Client: Which surface of the target, an EfeO-type cupredoxin-like domain-containing protein from Methanoculleus, does this nanobody cover?

The target sequence is MTPEAARAAERATVAIAAENFGFSTEAITVPAGAEVTIEFDNRDDGVPHNVAVYTDSSAAEAIFVGEIVTGPTRTTYIFTAPETPGNYFFRCDVHPSMHGAFIVA

The starting nanobody is EVQLQESGGGLVQAGGSLRLSCAASGSIASAHFMGWYRQAPGKQREVVAVILSDGGTSYVDSVKGRFTISRDNAKNTVYLQMNSLKPEDTAVYYCNVFFRPPPARGEWGKGTLVTVSS

Here is the predicted structure of the unmutated complex.
């Protein structure tokens, strides 16, 4: 590991909840290449949800797939955001209609 | 790539039962989750039942106590036992199997029609 790689990491913490089969936000914005922490609060009792991030709405190419948790449960996801700025896609894999924009700036 | 084929739909009177099957063309043992979804005319597709990799199950409230999801990994098949059927259960039922990375991939069946007459 070079000193430059060790020094450059940006961090982003994002809170998102699932309730009544909806996410608390329609958009997540993070810096390019950041270490992203998603604090996920599944408030739907007895319902499995996750947060997964894909390159686009086809969900053909995953950036990150969070573990599924059955509510009520809080969990933490950690992953590295894409280096390329752009509009990406997040959703619940169990409920594909629950989705939003994952914006890398 | 795994392909899914549903069967077991049909016309049934209220109070009746049906058993849906979803046959996979390959192994489902590594699936992250499997589920049954339904879509009534003019409505969005909704989750009915899900079975997780650890065997945990979850049901939409309207079917709790009436429907049971199960799987048979040796036969690569997911089932939905539907008892005490109501006209409100009328819909096209779809099977979904979602695989863990690499690659993350969800597969859908073509659907099977269930019609519950009063």
């Amino acid at each position: 590991m070079t000193p430059e790689a060790a020094r450059a990491a940006e961090r982003a913490t994002v809170a998102i909840a699932a309730e009544n089969f909806g996410f608390s936000t329609e958009a997540i914005t993070v810096p390019a290449g950041a270490e992203v922490t998603i604090e996920f609060d599944n408030r739907d009792d007895g319902v499995p949800h996750n947060v997964a991030v894909y390159t686009d709405s086809s969900a053909a190419e995953a950036i990150f797939v969070g573990e599924i948790v059955t509510g009520p449960t809080r969990t933490t996801y950690i992953f590295t955001a894409p280096e390329t700025p752009g509009n990406y896609f997040f959703r619940c894999d169990v409920h594909p209609s629950m989705h939003g924009a994952f914006i890398v700036a | 790539e795994v392909q899914l084929q549903e069967s077991g739909g049909g016309l049934v009177q209220a109070g009746g039962s049906l058993r849906l099957s979803c046959a996979a063309s390959g192994s489902i043992a590594s699936a992250h989750f499997m589920g049954w979804y339904r879509q009534a005319p003019g409505k969005q597709r909704e989750v009915v039942a899900v079975i997780l990799s650890d065997g945990g199950t979850s049901y939409v409230d309207s079917v709790k106590g009436r429907f049971t999801i199960s799987r048979d990994n040796a036969k690569n098949t997911v089932y939905l036992q539907m008892n005490s059927l109501k006209p409100e259960d009328t819909a096209v039922y779809y099977c979904n199997v979602f695989f863990r990375p690499p690659p993350a991939r969800g597969e859908w069946g073509k659907g099977t029609l269930v019609t519950v007459s009063s």

Consultant: It covers a patch of strands and loops, including the target's Gly46, Pro48, Val65 to Ile68, and Asp93 to His95. Numbering is sequential along each chain, not by an antibody scheme. All structures and binding effects here are predictions rather than measurements.

Client: The first step swaps the binder's Phe98 to Tyr and Arg100 to His, both in CDR3. What happens?

Consultant: The modelled interaction gets much weaker. Originally, Phe98 packs against the target's Asp93 and Arg100 forms a salt bridge with its Glu67. The variant has no reliable placement, though histidine, shorter and mostly uncharged, probably cannot keep that bridge.

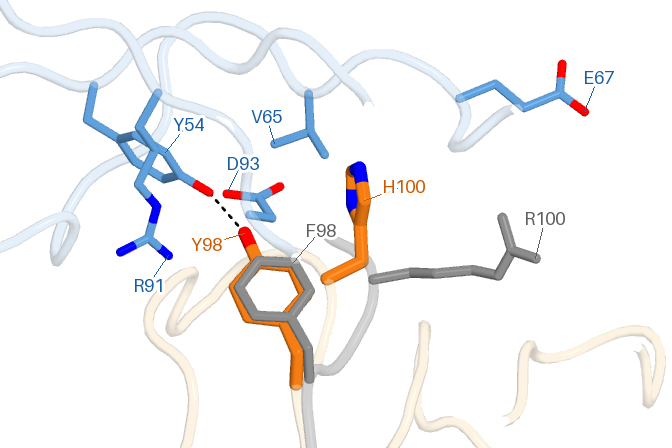
Phe98 to Tyr and Arg100 to His near the target's Asp93 and Glu67, with old side chains gray, new ones orange and target residues blue. These views use one predicted model apiece and draw its polar contacts as dashes; the text goes by what most predictions agree on, which may be fewer bonds.

Client: What about His32 to Leu in CDR1, with Ser58 to Leu in CDR2?

Consultant: That pair badly underperforms in silico. His32 rests on the target's Ile68, while Ser58 touches its Pro48 and hydrogen-bonds to its Gly46 backbone. A leucine side chain cannot make that bond, but the variant's pose is too uncertain to blame either swap.

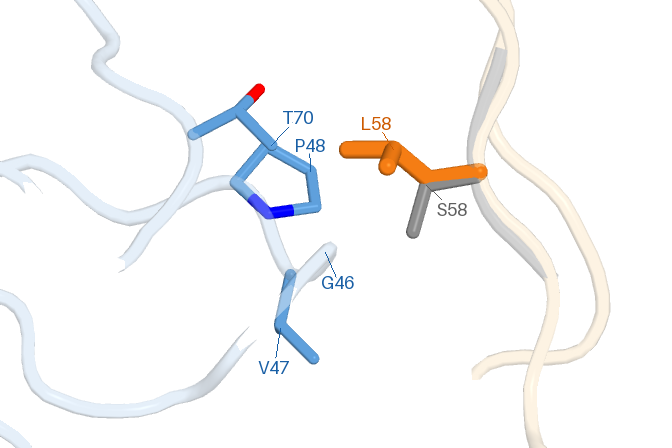
Ser58 to Leu, overlaid on the earlier pose, beside the target's Gly46 and Pro48.

Client: And His32 to Tyr alone?

Consultant: The modelled interface improves, making this the current lead. Tyr32 still packs against the target's Ile68 and adds a hydrogen bond to its backbone, so a longer aromatic with a polar tip seems to suit this spot. Elsewhere, the binder's Val50 gains contact with the target's Val94, and Arg100 loses its salt bridge.

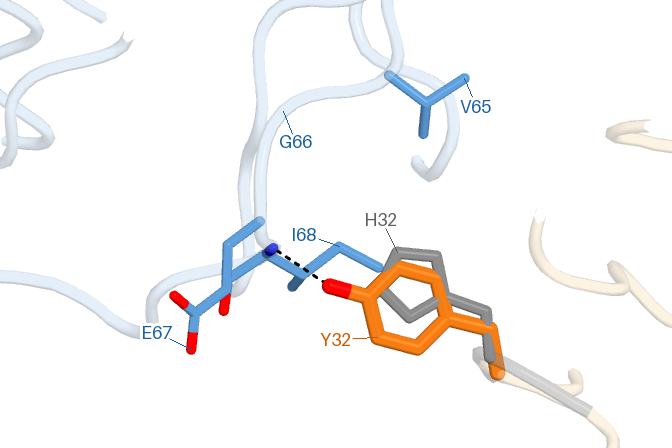
His32 to Tyr beside the target's Glu67 and Ile68.

Client: On that lead, how do Tyr32 to Ile and, in CDR2, Leu52 to Ser fare?

Consultant: They are predicted to be strongly deleterious. No dependable pose emerges. Isoleucine lacks the tyrosine's hydroxyl, and serine is probably too small and polar to replace Leu52 against the target's Pro48 and Ile68.

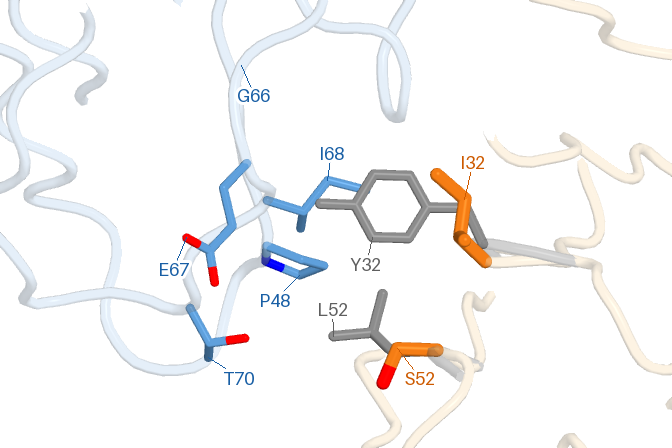
Tyr32 to Ile and Leu52 to Ser, overlaid on the earlier pose, near the target's Pro48 and Ile68.

Client: Suppose Ser58 goes to Gly and Phe98 to Lys?

Consultant: The modelled interface deteriorates sharply, leaving the binder's position unclear. Glycine removes the side chain beside the target's Gly46 and Pro48. Lysine could in principle pair with the target's Asp93, but it gives up the flat ring that lies there.

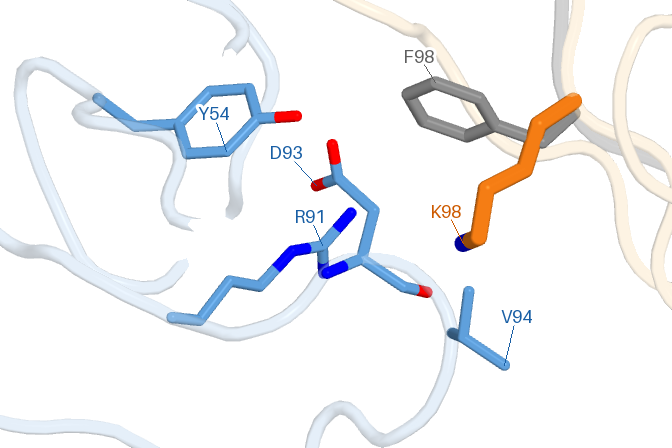
Phe98 to Lys, overlaid on the earlier pose, near the target's Arg91 and Asp93.

Client: What do Val50 to Trp and Leu52 to Tyr do in CDR2?

Consultant: The modelled interaction gets far weaker. Val50 sits against the target's Val94, and Leu52 against its Pro48 and Ile68. Two large rings may crowd this hydrophobic patch, although there is no trustworthy pose to confirm it.

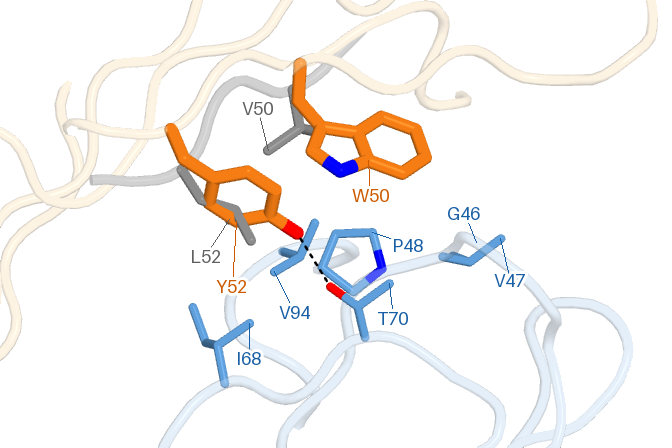
Val50 to Trp and Leu52 to Tyr near the target's Pro48, Ile68 and Val94.

Client: How about Phe33 to Leu in CDR1, with Ser58 to Gly?

Consultant: This underperforms heavily in silico and finds no convincing placement. Phe33 spans the target's Ile68, Asp93 and Val94, which a smaller leucine may not manage. The glycine could equally be responsible.

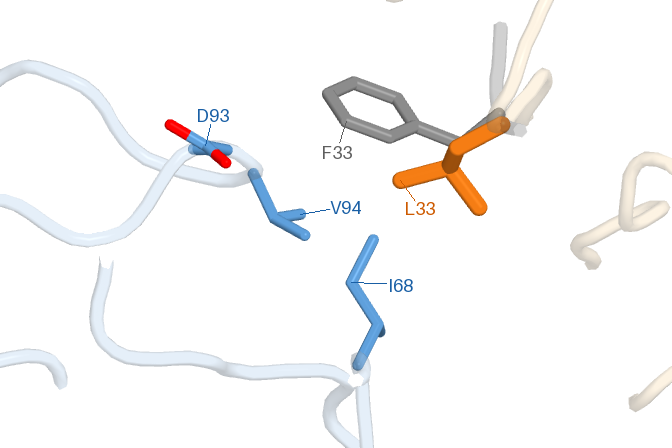
Phe33 to Leu near the target's Ile68, Asp93 and Val94.

Client: And Ser58 to Asn by itself?

Consultant: It is predicted to be highly deleterious. Yet Asn58, like serine, hydrogen-bonds to the target's Gly46 backbone and touches its Pro48, so the contacts don't explain the drop.

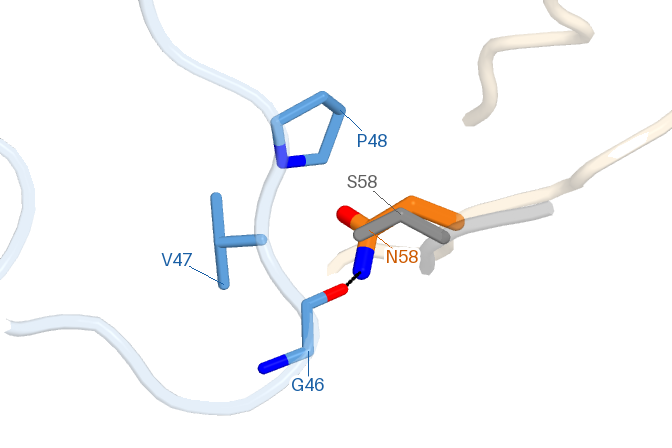
Ser58 to Asn beside the target's Gly46 and Pro48.

Client: What does Phe98 to Met do?

Consultant: The modelled interface deteriorates greatly. Phenylalanine packs against the target's Asp93, whereas methionine only grazes that residue and Tyr54. A flexible chain seems a poor substitute for the ring, even though the binder's Arg100 regains its salt bridge with the target's Glu67.

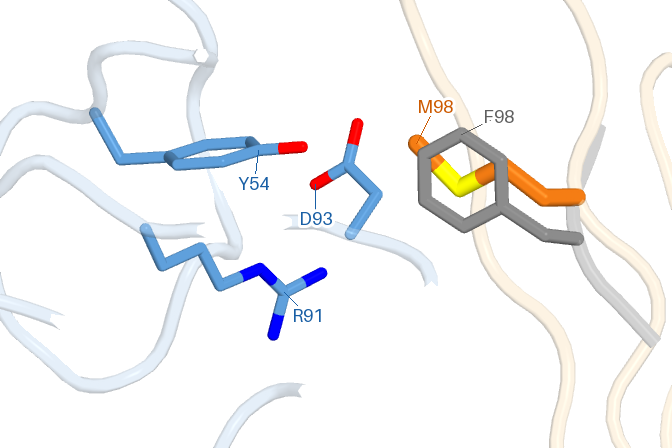
Phe98 to Met near the target's Tyr54 and Asp93.

Client: Take Phe33 to Lys, with Pro101 to Trp in CDR3. What follows?

Consultant: The modelled interaction gets much weaker, and the pose is unresolved. Lysine would put a charge against the target's nonpolar Ile68 and Val94. Tryptophan adds considerable bulk where Pro101 meets the target's Val65. Either might disrupt the fit.

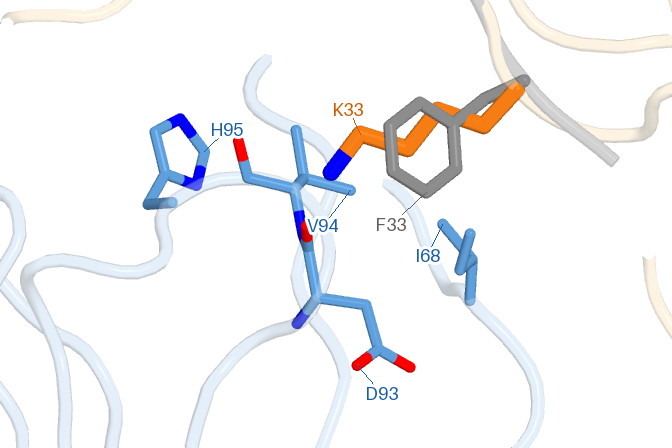
Phe33 to Lys, overlaid on the earlier pose, near the target's Ile68, Asp93 and Val94.

Client: What if Ser58 to Asn comes with Gly106 to Asp in CDR3?

Consultant: That outperforms the current lead in silico, and both swaps carry forward. Gly106 has no steady contact, but Asp106 forms a salt bridge with the target's Arg91. The binder's Phe98 also gains packing against the target's Val65, while Asn58 keeps serine's contacts. Since Asn58 alone does poorly on the same background, the gain appears to come from the aspartate.

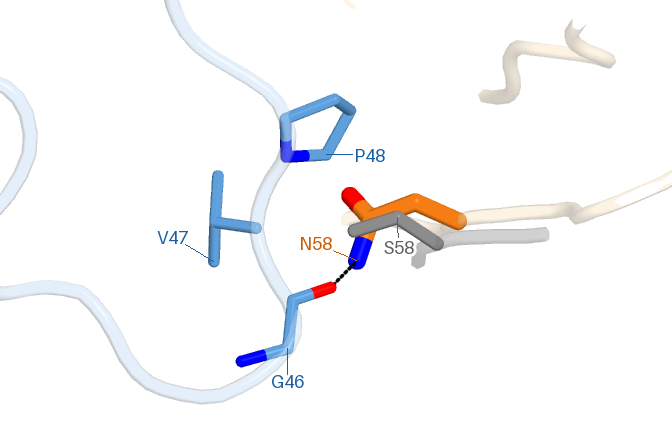
Ser58 to Asn next to the target's Gly46, Val47 and Pro48.

Client: From there, what about Asn58 to Trp, with Ala104 to Pro in CDR3?

Consultant: The pair is predicted to be severely deleterious. Trp58 lies against the target's Phe21, Val47, Pro48 and His95 but loses the hydrogen bond to Gly46. Ala104 only brushes the target's Ala62 and Val65, while proline packs against Ala62. The added contact may not repay the lost bond, or proline may strain the loop.

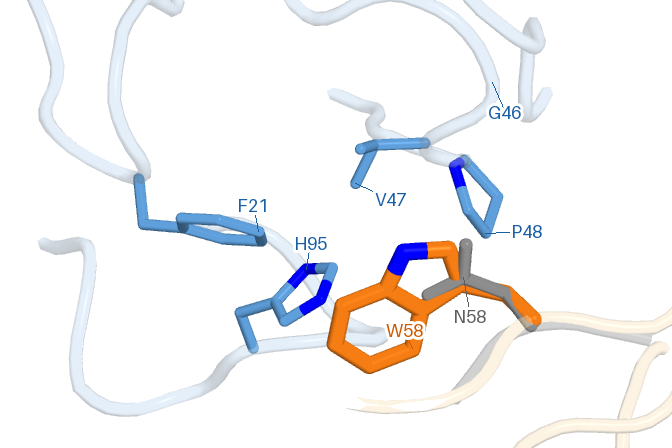
Asn58 to Trp among the target's Phe21, Gly46, Val47, Pro48 and His95.

Client: And Pro101 to Thr with Ala104 to Val?

Consultant: The modelled interaction gets stronger, so this becomes the current lead. Thr101 gives up proline's contact with the target's Val65, but the larger Val104 settles against both Ala62 and Val65. The binder's Arg100 now also packs against Val65 and hydrogen-bonds to its backbone. Better hydrophobic filling and a freer loop are both plausible, and neither swap can take sole credit.

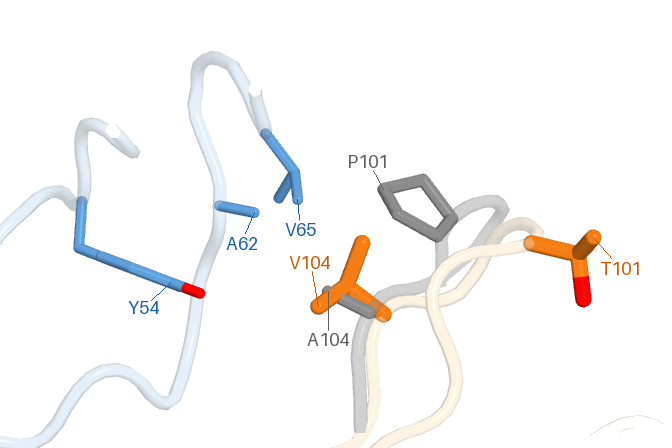
Pro101 to Thr and Ala104 to Val near the target's Ala62 and Val65.

Client: How do Leu52 to Ile and Arg100 to Pro compare with that?

Consultant: They underperform by a wide margin in silico, with no credible pose. Proline can neither donate Arg100's hydrogen bond to the target's Val65 nor match its reach to Glu67. Isoleucine's different branching may also fit less well against the target's Pro48 and Ile68.

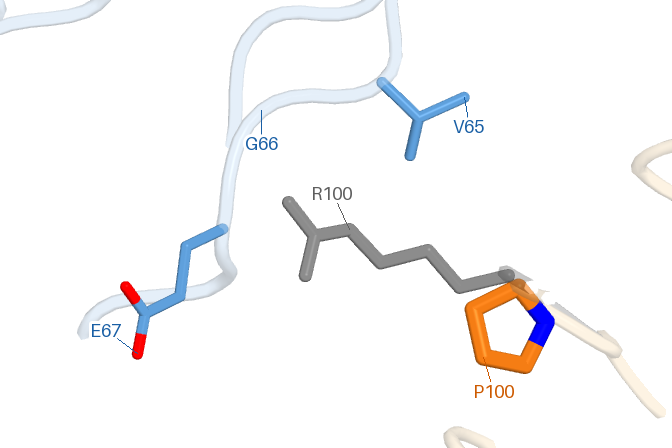
Arg100 to Pro, overlaid on the earlier pose, near the target's Val65 and Glu67.

Client: What happens with Phe98 to Tyr and Asp106 to Asn?

Consultant: The modelled interface deteriorates markedly. Tyr98 gains hydrogen bonds to the target's Tyr54 and Asp93, but both it and the binder's Val104 lose their packing against the target's Val65. Uncharged Asn106 hardly reaches the target's Arg91. The new bonds apparently cannot offset the lost salt bridge and packing.

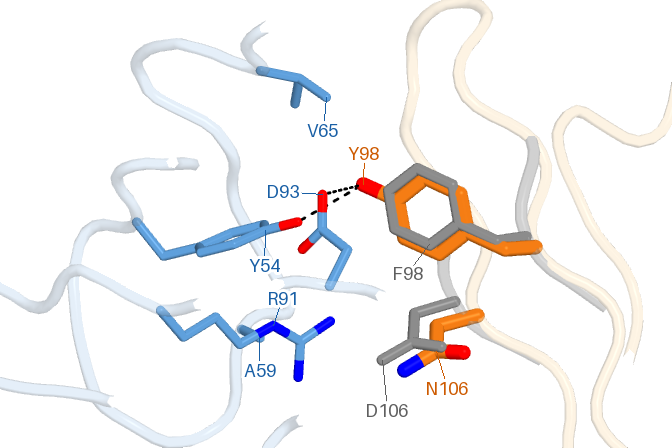
Phe98 to Tyr and Asp106 to Asn near the target's Tyr54, Val65, Arg91 and Asp93.

Client: And Asn58 to Leu with Phe98 to Trp?

Consultant: These are predicted to be strongly deleterious, and the binder's placement is uncertain. Leucine lacks a polar group for the target's Gly46, and tryptophan may be too large for phenylalanine's place against its Val65 and Asp93.

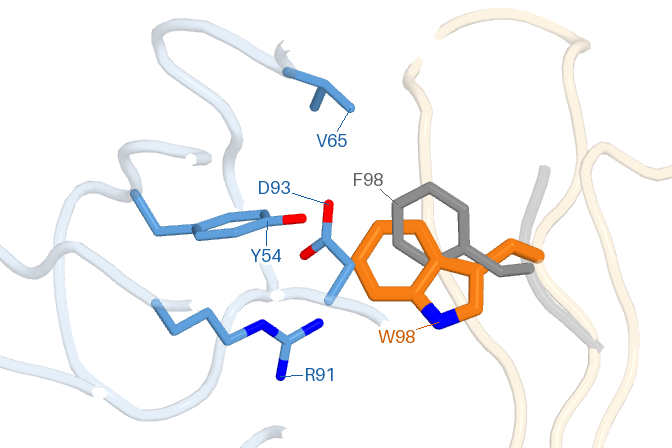
Phe98 to Trp, overlaid on the earlier pose, near the target's Val65 and Asp93.

Client: Which design comes out best overall?

Consultant: The one carrying His32 to Tyr, Ser58 to Asn, Pro101 to Thr, Ala104 to Val and Gly106 to Asp. It far outperforms the start in silico, with a confidently predicted interface.

Its sequence is EVQLQESGGGLVQAGGSLRLSCAASGSIASAYFMGWYRQAPGKQREVVAVILSDGGTNYVDSVKGRFTISRDNAKNTVYLQMNSLKPEDTAVYYCNVFFRTPPVRDEWGKGTLVTVSS

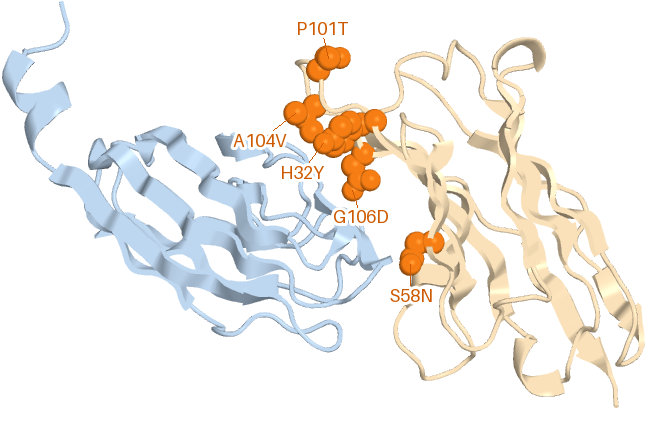
The final complex, with the target pale blue, the binder pale orange and side chains that differ from the start as orange spheres.

Client: So what does this target want from a binder?

Consultant: The predictions favor a hydrophobic center, with the binder's Phe33, Val50 and Leu52 covering the target's Pro48, Ile68 and Val94. The binder's Phe98 and Val104 extend that cover to the target's Val65, and framework Val47 rests on the target's His95.

Around this, they favor side chains that hydrogen-bond to the target's backbone: Tyr32 to Ile68, framework Tyr37 to Val94, a small polar residue at 58 to Gly46, and Arg100 to Val65. An acidic residue at the binder's position 106 suits the target's Arg91.

They disfavor replacing Phe33, Leu52, Phe98 or Arg100, adding large rings to CDR2, putting glycine or a hydrophobic residue at 58, and removing the charge at 106. Most of those warnings rest on paired swaps, so they are less certain for any single position.